The target is the formate dehydrogenase accessory sulfurtransferase FdhD from Bacteroidota.

Target sequence: MLFQLKIDSELIKDFPDTLRKKQEVFDRTGGLHAAVVFNTQGELLDLREDVGRHNALDKLIGASFKKGMLPLDDRLLLLSGRASFELIQKAAMAGIQFVMAVGAPSSLAVKLAMEFNMTLVGFLSKNRYNIYCGAERILDRDSVLSDK

Starting binder sequence: MPEEAKTILRQLRFLRGQGRHIRRVIRRFLRELDPGATGDRATLEKNLKALLDALVALNAAIAQTLADNP

Modelled complex:
Amino acid sequence: MLFQLKIDSELIKDFPDTLRKKQEVFDRTGGLHAAVVFNTQGELLDLREDVGRHNALDKLIGASFKKGMLPLDDRLLLLSGRASFELIQKAAMAGIQFVMAVGAPSSLAVKLAMEFNMTLVGFLSKNRYNIYCGAERILDRDSVLSDK
Amino acid sequence: MPEEAKTILRQLRFLRGQGRHIRRVIRRFLRELDPGATGDRATLEKNLKALLDALVALNAAIAQTLADNP
């Protein structure tokens, strides 16, 4: 069932703004990293924050486990910072197949995501993003690149 | 058994499988690293070995819990 999850390219471009608005409302000022899961309809389902990127993701996965939601194979994960190899490993452990980061993934993070047959997106913004692997899970990608 | 316990055990069986898979991948990456690595690659090797050890311990704990709760 590795490729059942699909999402439209335009929906994922909105995710950083959705996250930013949630962080502002909760009066969580600078220095906090976030781990966020969305469904394929673009709805934010859970958000956890921490000063450390790894702790934010651990909180999200732990909360999901307590709710009986593992595997998270129908969720799209957004990381507010860079994607390290450890963050990719943690996502894979939880069954996540789709990872997006506002920042850059490391080269090892890309290798791991490819090995786990994941979709990995970096430099995600309203206007652009890079697909490092798993492009088949993103629909209508050509519309994102039509101006180039 | 209670529904909450069934949900926990189902998730533990899933985590056991994922842990086994990820351990295989990390072992392969460790075999592909150059012997005598220095600098950032030596730090990567140390971190991968630590992660592997943690996954082994986690899998052992999960396996014991599943054996105790068939």

All structures and outcomes here come from computation, and none has been measured in an experiment.

Problem: Should I expect p.Gln11Phe/p.Leu51Lys to boost binding over the baseline, our starting binder?

Solution: No, expect a large decline. In the baseline, Gln11 on the binder's first helix hydrogen-bonds to the backbone of target Phe65, Met69 and Leu70, while Leu51 on its second helix rests against target Phe85 and Gln89. The variant cannot be placed reliably. Phenylalanine's ring cannot make those bonds, and lysine brings charge to a nonpolar contact, so either change could be responsible.

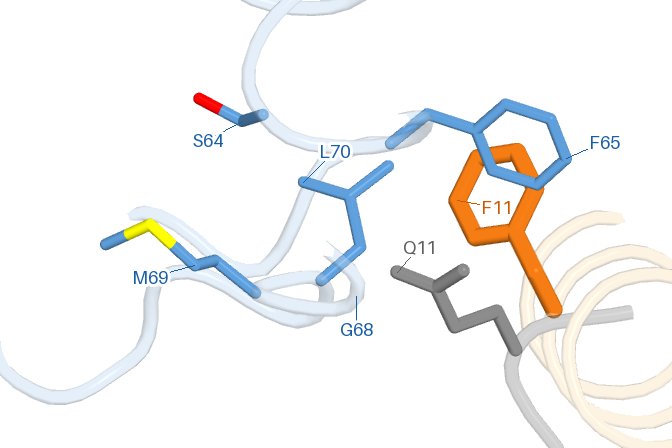
Binder change p.Gln11Phe beside target Phe65, Met69 and Leu70, with the old side chain gray, the new one orange and target residues blue. In every panel, a dashed line is a polar contact in that particular model; the text counts only contacts that most of the models share.

Problem: Would you expect p.Leu15Lys to help this binder engage the target?

Solution: No, it should hinder engagement severely. Leu15, on the binder's first helix, sits against a hydrophobic patch of target Phe65, Leu70 and Met93. With lysine, no dependable arrangement emerges, probably because the patch offers nothing to compensate a buried charge.

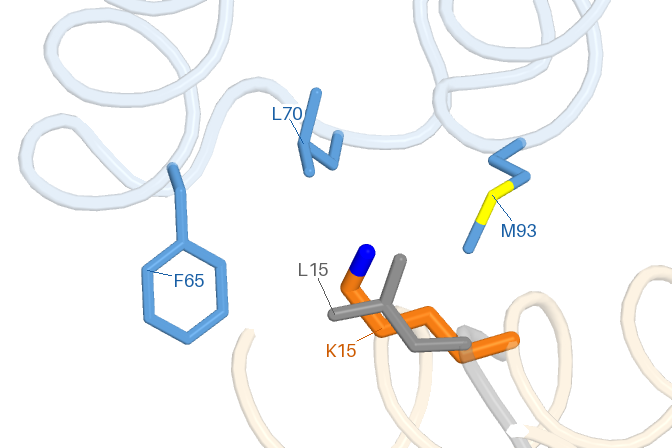
Binder change p.Leu15Lys with target Phe65, Leu70 and Met93.

Problem: Would you tell me whether the p.Phe14Leu variant binds more tightly or more loosely than the baseline?

Solution: Far more loosely, the prediction says. The ring of binder Phe14 covers target Pro71, Ala94 and Gly95, and with leucine the binder's position becomes uncertain. The smaller side chain may cover too little of this surface to steady the present design.

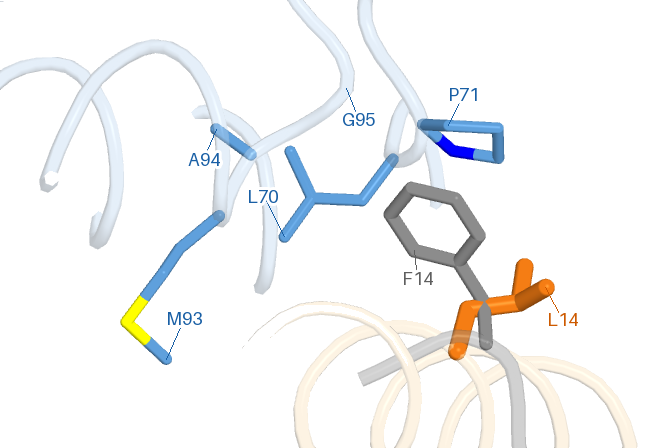
Binder change p.Phe14Leu with target Pro71, Ala94 and Gly95.

Problem: Should I expect p.Gln11Leu/p.Leu44Tyr to boost binding?

Solution: No, expect a steep drop. Leucine lacks the amide with which binder Gln11 grips the target backbone, and a bulkier tyrosine replaces Leu44, which touches target Leu108 from the second helix. The complex is too uncertain to read new contacts from, and this trial alone cannot separate the changes.

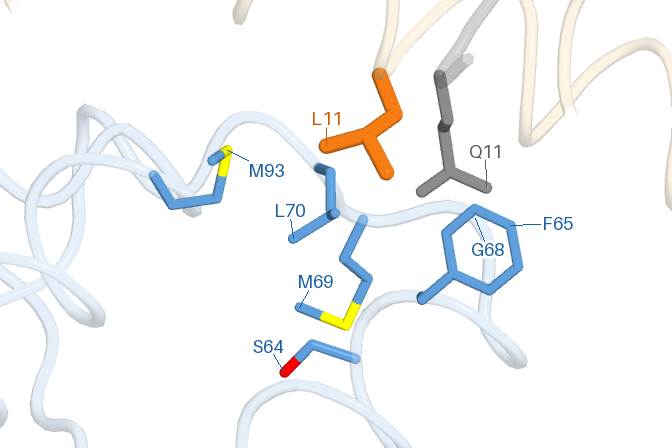
Binder change p.Gln11Leu near target Phe65, Met69 and Leu70, with the variant overlaid on the earlier design's pose.

Problem: Would you expect p.Leu15Lys/p.Leu55Val to help engagement?

Solution: No, it should hinder it greatly. Binder Leu55, on the second helix, only grazes target Gln89 and Met93, whereas Leu15 lies against the hydrophobic patch. Again the binder finds no trustworthy placement. Lys15 did as much harm alone, and valine at 55 offers no rescue.

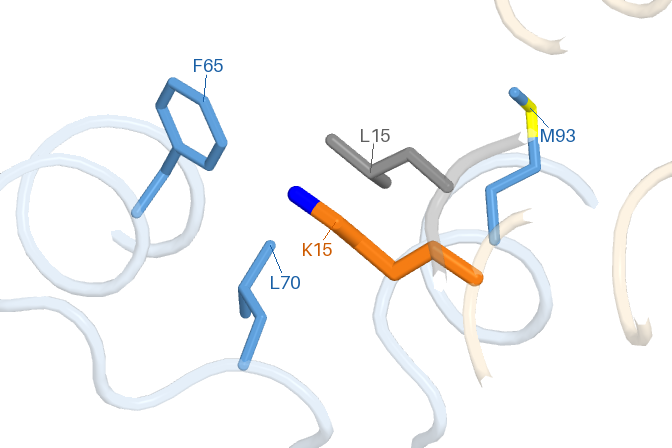
Binder change p.Leu15Lys facing target Phe65, Leu70 and Met93.

Problem: Does the p.Gln11Leu variant bind more tightly or more loosely than the baseline?

Solution: Much more loosely, by prediction. This trial isolates binder position 11, and that suffices to leave the binding mode unresolved. Leucine is close to glutamine in size, so the likely cause is the loss of hydrogen bonds to the backbone of target Phe65, Met69 and Leu70.

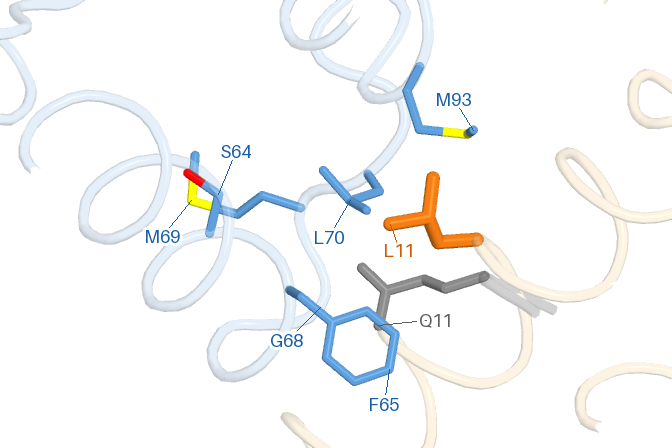
Binder change p.Gln11Leu among target Phe65, Gly68, Met69 and Leu70, with the variant superimposed on the earlier design's pose.

Problem: Should I expect p.Leu48Ile to boost binding?

Solution: No, expect about the same binding. Leu48, on the binder's second helix, touches target Phe85, while isoleucine makes no lasting contact. Other contacts reshuffle: binder Phe14 gains target Leu70 and Met93, for example, as binder Leu12 and Leu15 lose target Phe65. The contact from position 48 seems dispensable, and the baseline stays.

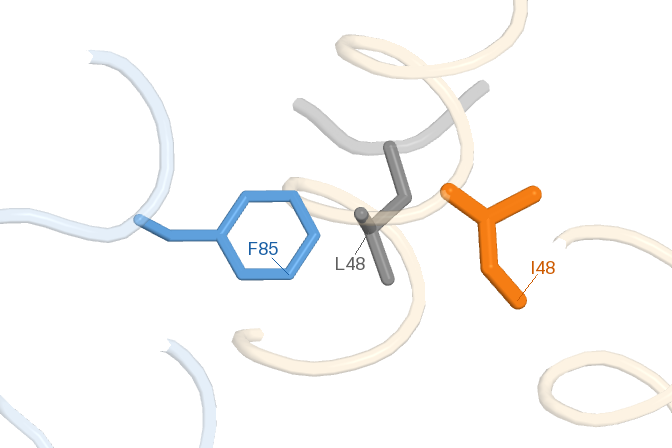
Binder change p.Leu48Ile with target Phe85.

Problem: Would you expect p.Ile8Ser/p.Gln11Ile to help this binder engage the target?

Solution: No, it should be a major hindrance. Binder Ile8 only brushes target Phe65, but Gln11 supplies backbone hydrogen bonds that isoleucine cannot. No convincing complex is predicted. This fits the other nonpolar replacements at 11, though serine at 8 may contribute.

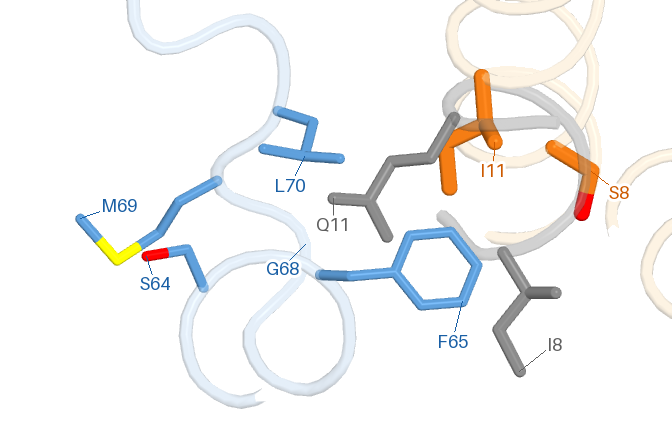
Binder changes p.Ile8Ser/p.Gln11Ile with target Phe65, Gly68, Met69 and Leu70.

Problem: Would you kindly say whether p.Leu15Met/p.His21Arg binds more tightly or more loosely than the baseline?

Solution: More tightly, according to the prediction, and it becomes the baseline. Binder Met15 keeps leucine's contacts with target Phe65, Leu70 and Met93, and Arg21, further along the same helix, lies against target Phe116 as histidine did. Binder Leu55 gains target Gln89, while binder Val25 and Phe29 lose target Phe116 and Leu112, respectively. Flexible methionine may fit the patch better, or arginine may suit the aromatic ring, but neither is tested alone.

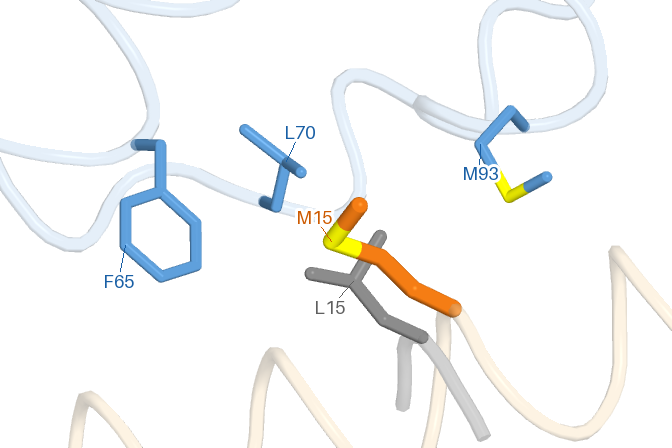
Binder change p.Leu15Met with target Phe65, Leu70 and Met93.

Problem: Should I expect p.Arg10Tyr/p.Ile22Trp to boost binding?

Solution: No, expect a large decline. Binder Arg10 hydrogen-bonds to the backbone of target Leu70, whereas tyrosine merely skims Leu70 and Pro71. In the middle of the first helix, Trp22 keeps isoleucine's contacts with target Gln89, Ala92, Met93 and Phe116 and adds Ile88 and Leu112. However, binder Ile26 and Phe29 lose target Phe85. The missing bond or tryptophan's bulk may outweigh the added contacts.

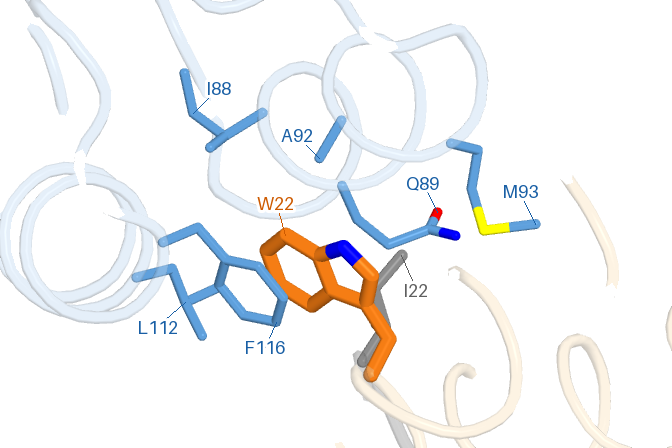
Binder change p.Ile22Trp with target Ile88, Gln89, Ala92, Met93, Leu112 and Phe116.

Problem: Would you expect p.Val25Asp/p.Ile26Ala to help engagement?

Solution: No, it should hinder it badly. In the baseline, binder Val25 meets target Leu112 and Glu115, and binder Ile26 meets target Phe85. The variant has no well-defined position on the target. Aspartate would put negative charge beside a leucine and a glutamate, and alanine would offer Phe85 less surface, so both are plausible causes.

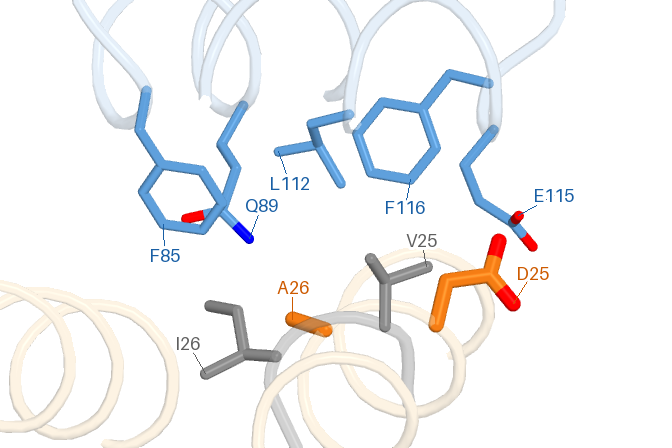
Binder changes p.Val25Asp/p.Ile26Ala with target Phe85, Leu112 and Glu115.

Problem: Does p.Ile26Tyr/p.Phe29Val bind more tightly or more loosely than the baseline?

Solution: More loosely, as modelled. Binder Tyr26 leaves target Phe85 to touch Leu112 and hydrogen-bond to Gln89. Near the end of the first helix, Phe29 spans target Phe85, Leu108 and Lys111, but valine reaches only Lys111. Binder Leu48 also loses Phe85. Uncovering this hydrophobic area may cost more than the new polar contacts return, including a salt bridge from binder Glu32 to target Lys111.

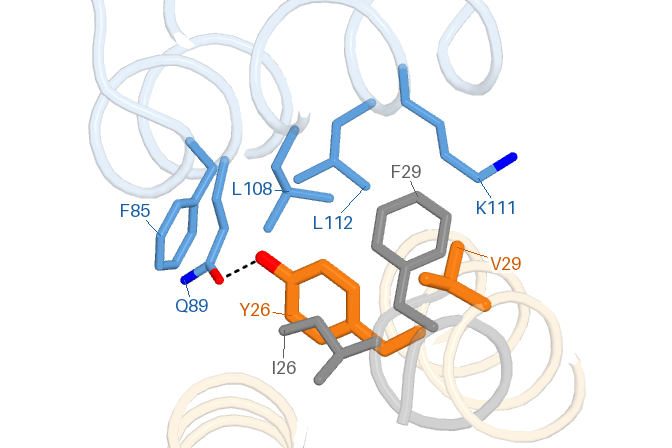
Binder changes p.Ile26Tyr/p.Phe29Val with target Phe85, Gln89, Leu108, Lys111 and Leu112.

Problem: Should I expect p.Phe14Ile to boost binding?

Solution: No, expect a decline. Binder Ile14 keeps target Pro71 but gives up Ala94 and Gly95, which the ring reached. Binder Gln18 gains some contact with target Ala92, and binder Leu51 loses target Gln89. As with leucine earlier, reduced coverage seems costly on this baseline.

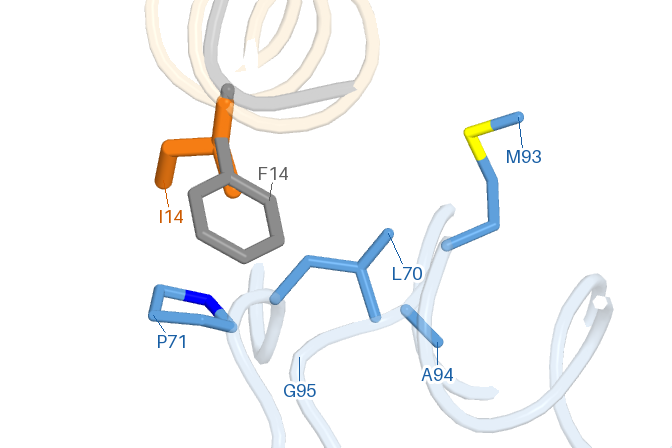
Binder change p.Phe14Ile with target Pro71, Ala94 and Gly95.

Problem: Would you expect p.Gln18Lys to help this binder engage the target?

Solution: No, it should hinder engagement. Gln18, on the binder's first helix, touches target Met93 and hydrogen-bonds to the backbone of target Ala92. Lysine keeps the first contact and loses the bond, suggesting that the amide has the more suitable geometry. A new salt bridge between binder Glu32 and target Lys111 does not make up the difference.

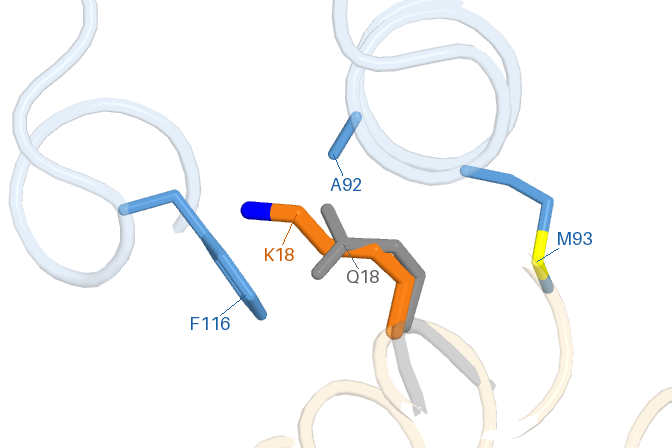
Binder change p.Gln18Lys with target Ala92, Met93 and Phe116.

Problem: Would you tell me whether p.Leu52Glu binds more tightly or more loosely than the baseline?

Solution: Far more tightly, the prediction says, and it becomes the baseline. Neither leucine nor glutamate at this second-helix position holds a contact with the target. Elsewhere, binder Phe29 trades target Leu108 for Leu112 and Glu115, and binder Asp40 picks up Leu108. Binder Val25 loses target Leu112, and binder Leu48 loses target Phe85. The helices may settle differently, but the contacts do not explain so large a gain.

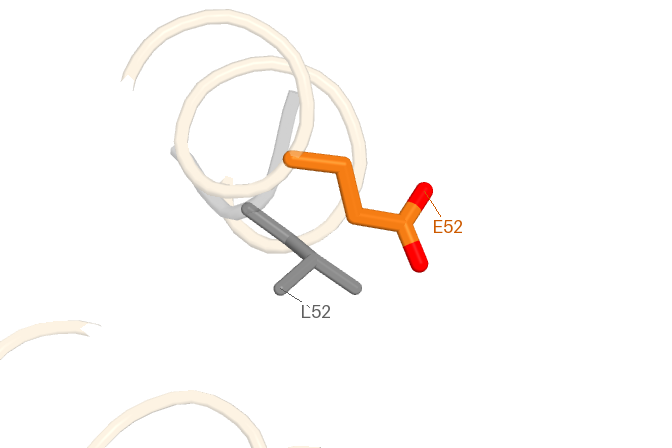
Binder change p.Leu52Glu, with the old binder overlaid on the new pose and no target residue near enough to draw.

Problem: Should I expect p.Leu12Tyr to boost binding?

Solution: No, expect little difference. Leucine and tyrosine at this first-helix position both lean against target Phe65. The site appears to have room for a ring without rewarding it, so Leu12 stays.

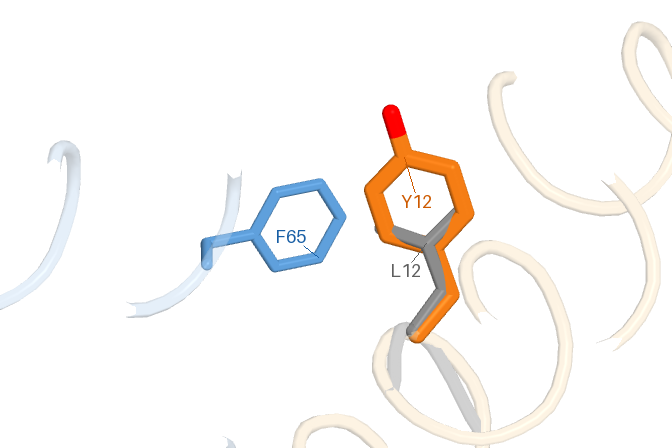
Binder change p.Leu12Tyr with target Phe65.

Problem: Would you expect p.Phe14Leu/p.Leu51Ile to help engagement?

Solution: No, predicted engagement seems unaffected, and the baseline stays. Binder Leu14 retains only target Pro71, but Ile51 settles against target Met93, which leucine only grazed, and binder Gln18 gains contact with target Ala92. Leucine at 14 was very costly in the starting binder. Either Ile51 compensates or the improved baseline tolerates the loss, so a change's cost can depend on its setting.

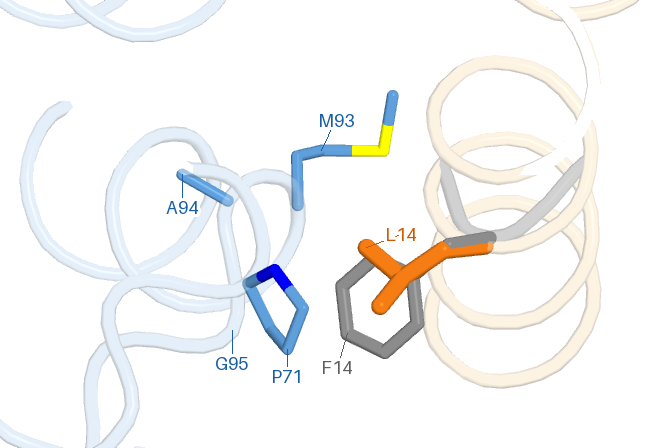
Binder change p.Phe14Leu near target Pro71, Met93, Ala94 and Gly95.

Problem: Does p.Ile26Leu bind more tightly or more loosely than the baseline?

Solution: Neither; it is predicted to bind about as well. Leucine at binder position 26 preserves the contact with target Phe85, suggesting that either medium-sized hydrophobic side chain serves. Ile26 is retained.

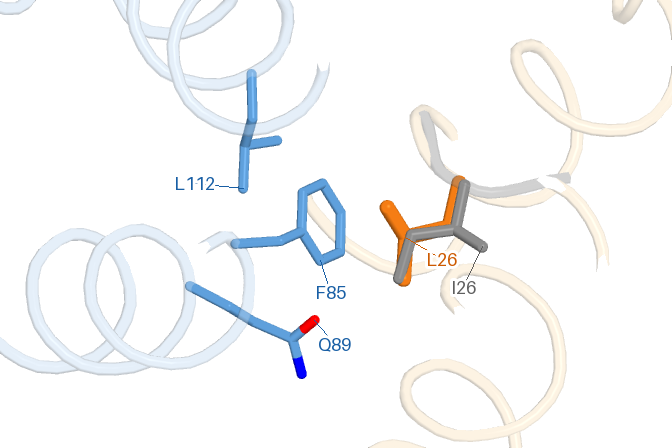
Binder change p.Ile26Leu with target Phe85, Gln89 and Leu112.

Problem: Should I expect p.Ala60Arg to boost binding?

Solution: No, expect essentially no difference. Position 60 lies on the binder's second helix, and neither alanine nor arginine makes a persistent target contact, so the added charge probably has no partner there. The baseline stands.

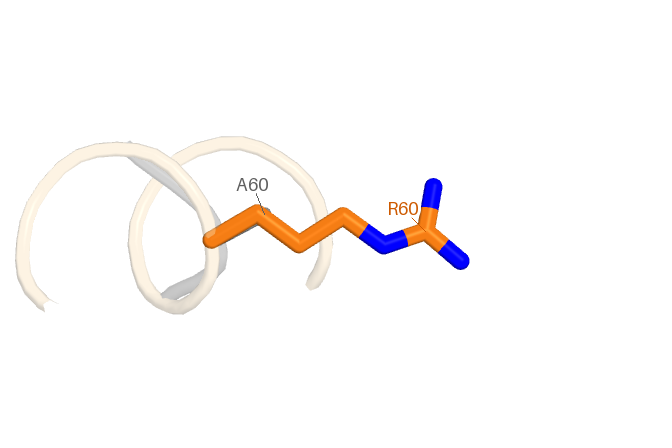
Binder change p.Ala60Arg, with no target residue close enough to draw.

The best design overall carries p.Leu15Met/p.His21Arg/p.Leu52Glu. It is predicted to bind far better than the starting binder, through a confidently modelled interface.

Final binder sequence: MPEEAKTILRQLRFMRGQGRRIRRVIRRFLRELDPGATGDRATLEKNLKALEDALVALNAAIAQTLADNP

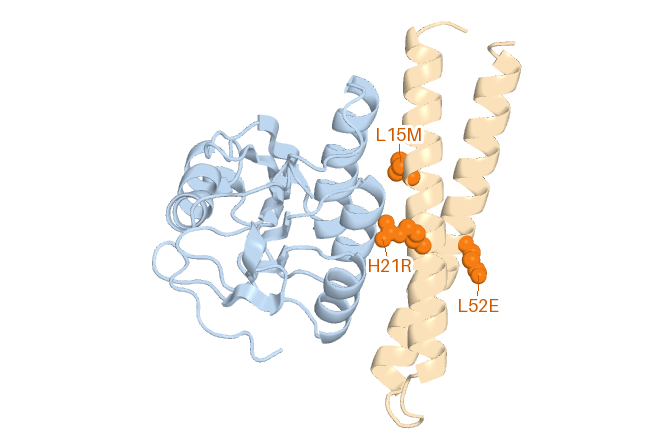
The whole final complex, with the target pale blue, the binder pale orange and side chains that differ from the start shown as orange spheres.

The predictions favor a binder whose first helix combines hydrogen bonds to the target backbone with hydrophobic cover. They favor keeping glutamine at binder position 11 for the backbone of target Phe65, Met69 and Leu70, and at 18 for that of Ala92. Binder Arg10 bonds to the backbone of target Gly68 and Leu70, though its importance was never isolated. Position 15 suits methionine or leucine against target Phe65, Leu70 and Met93, and phenylalanine is the safest choice at 14, over target Pro71, Ala94 and Gly95.

Further along, the favored design has Arg21 and Ile22 against target Phe116, isoleucine or leucine at 26 against target Phe85, and Phe29 across target Phe85, Lys111, Leu112 and Glu115. Binder Val25 touches that glutamate, and binder Arg28 forms a salt bridge with it. From the second helix, Asp40, Thr43, Leu44 and Asn47 add cover around target Phe85 and Leu108, and glutamate is favored at 52 despite making no steady contact.

The predictions argue against nonpolar side chains at binder position 11 and lysine at 15 or 18. Less certainly, because these came in pairs, they discourage tyrosine at 10, tryptophan at 22, negative charge at 25, and changes at 26 and 29 that uncover target Phe85.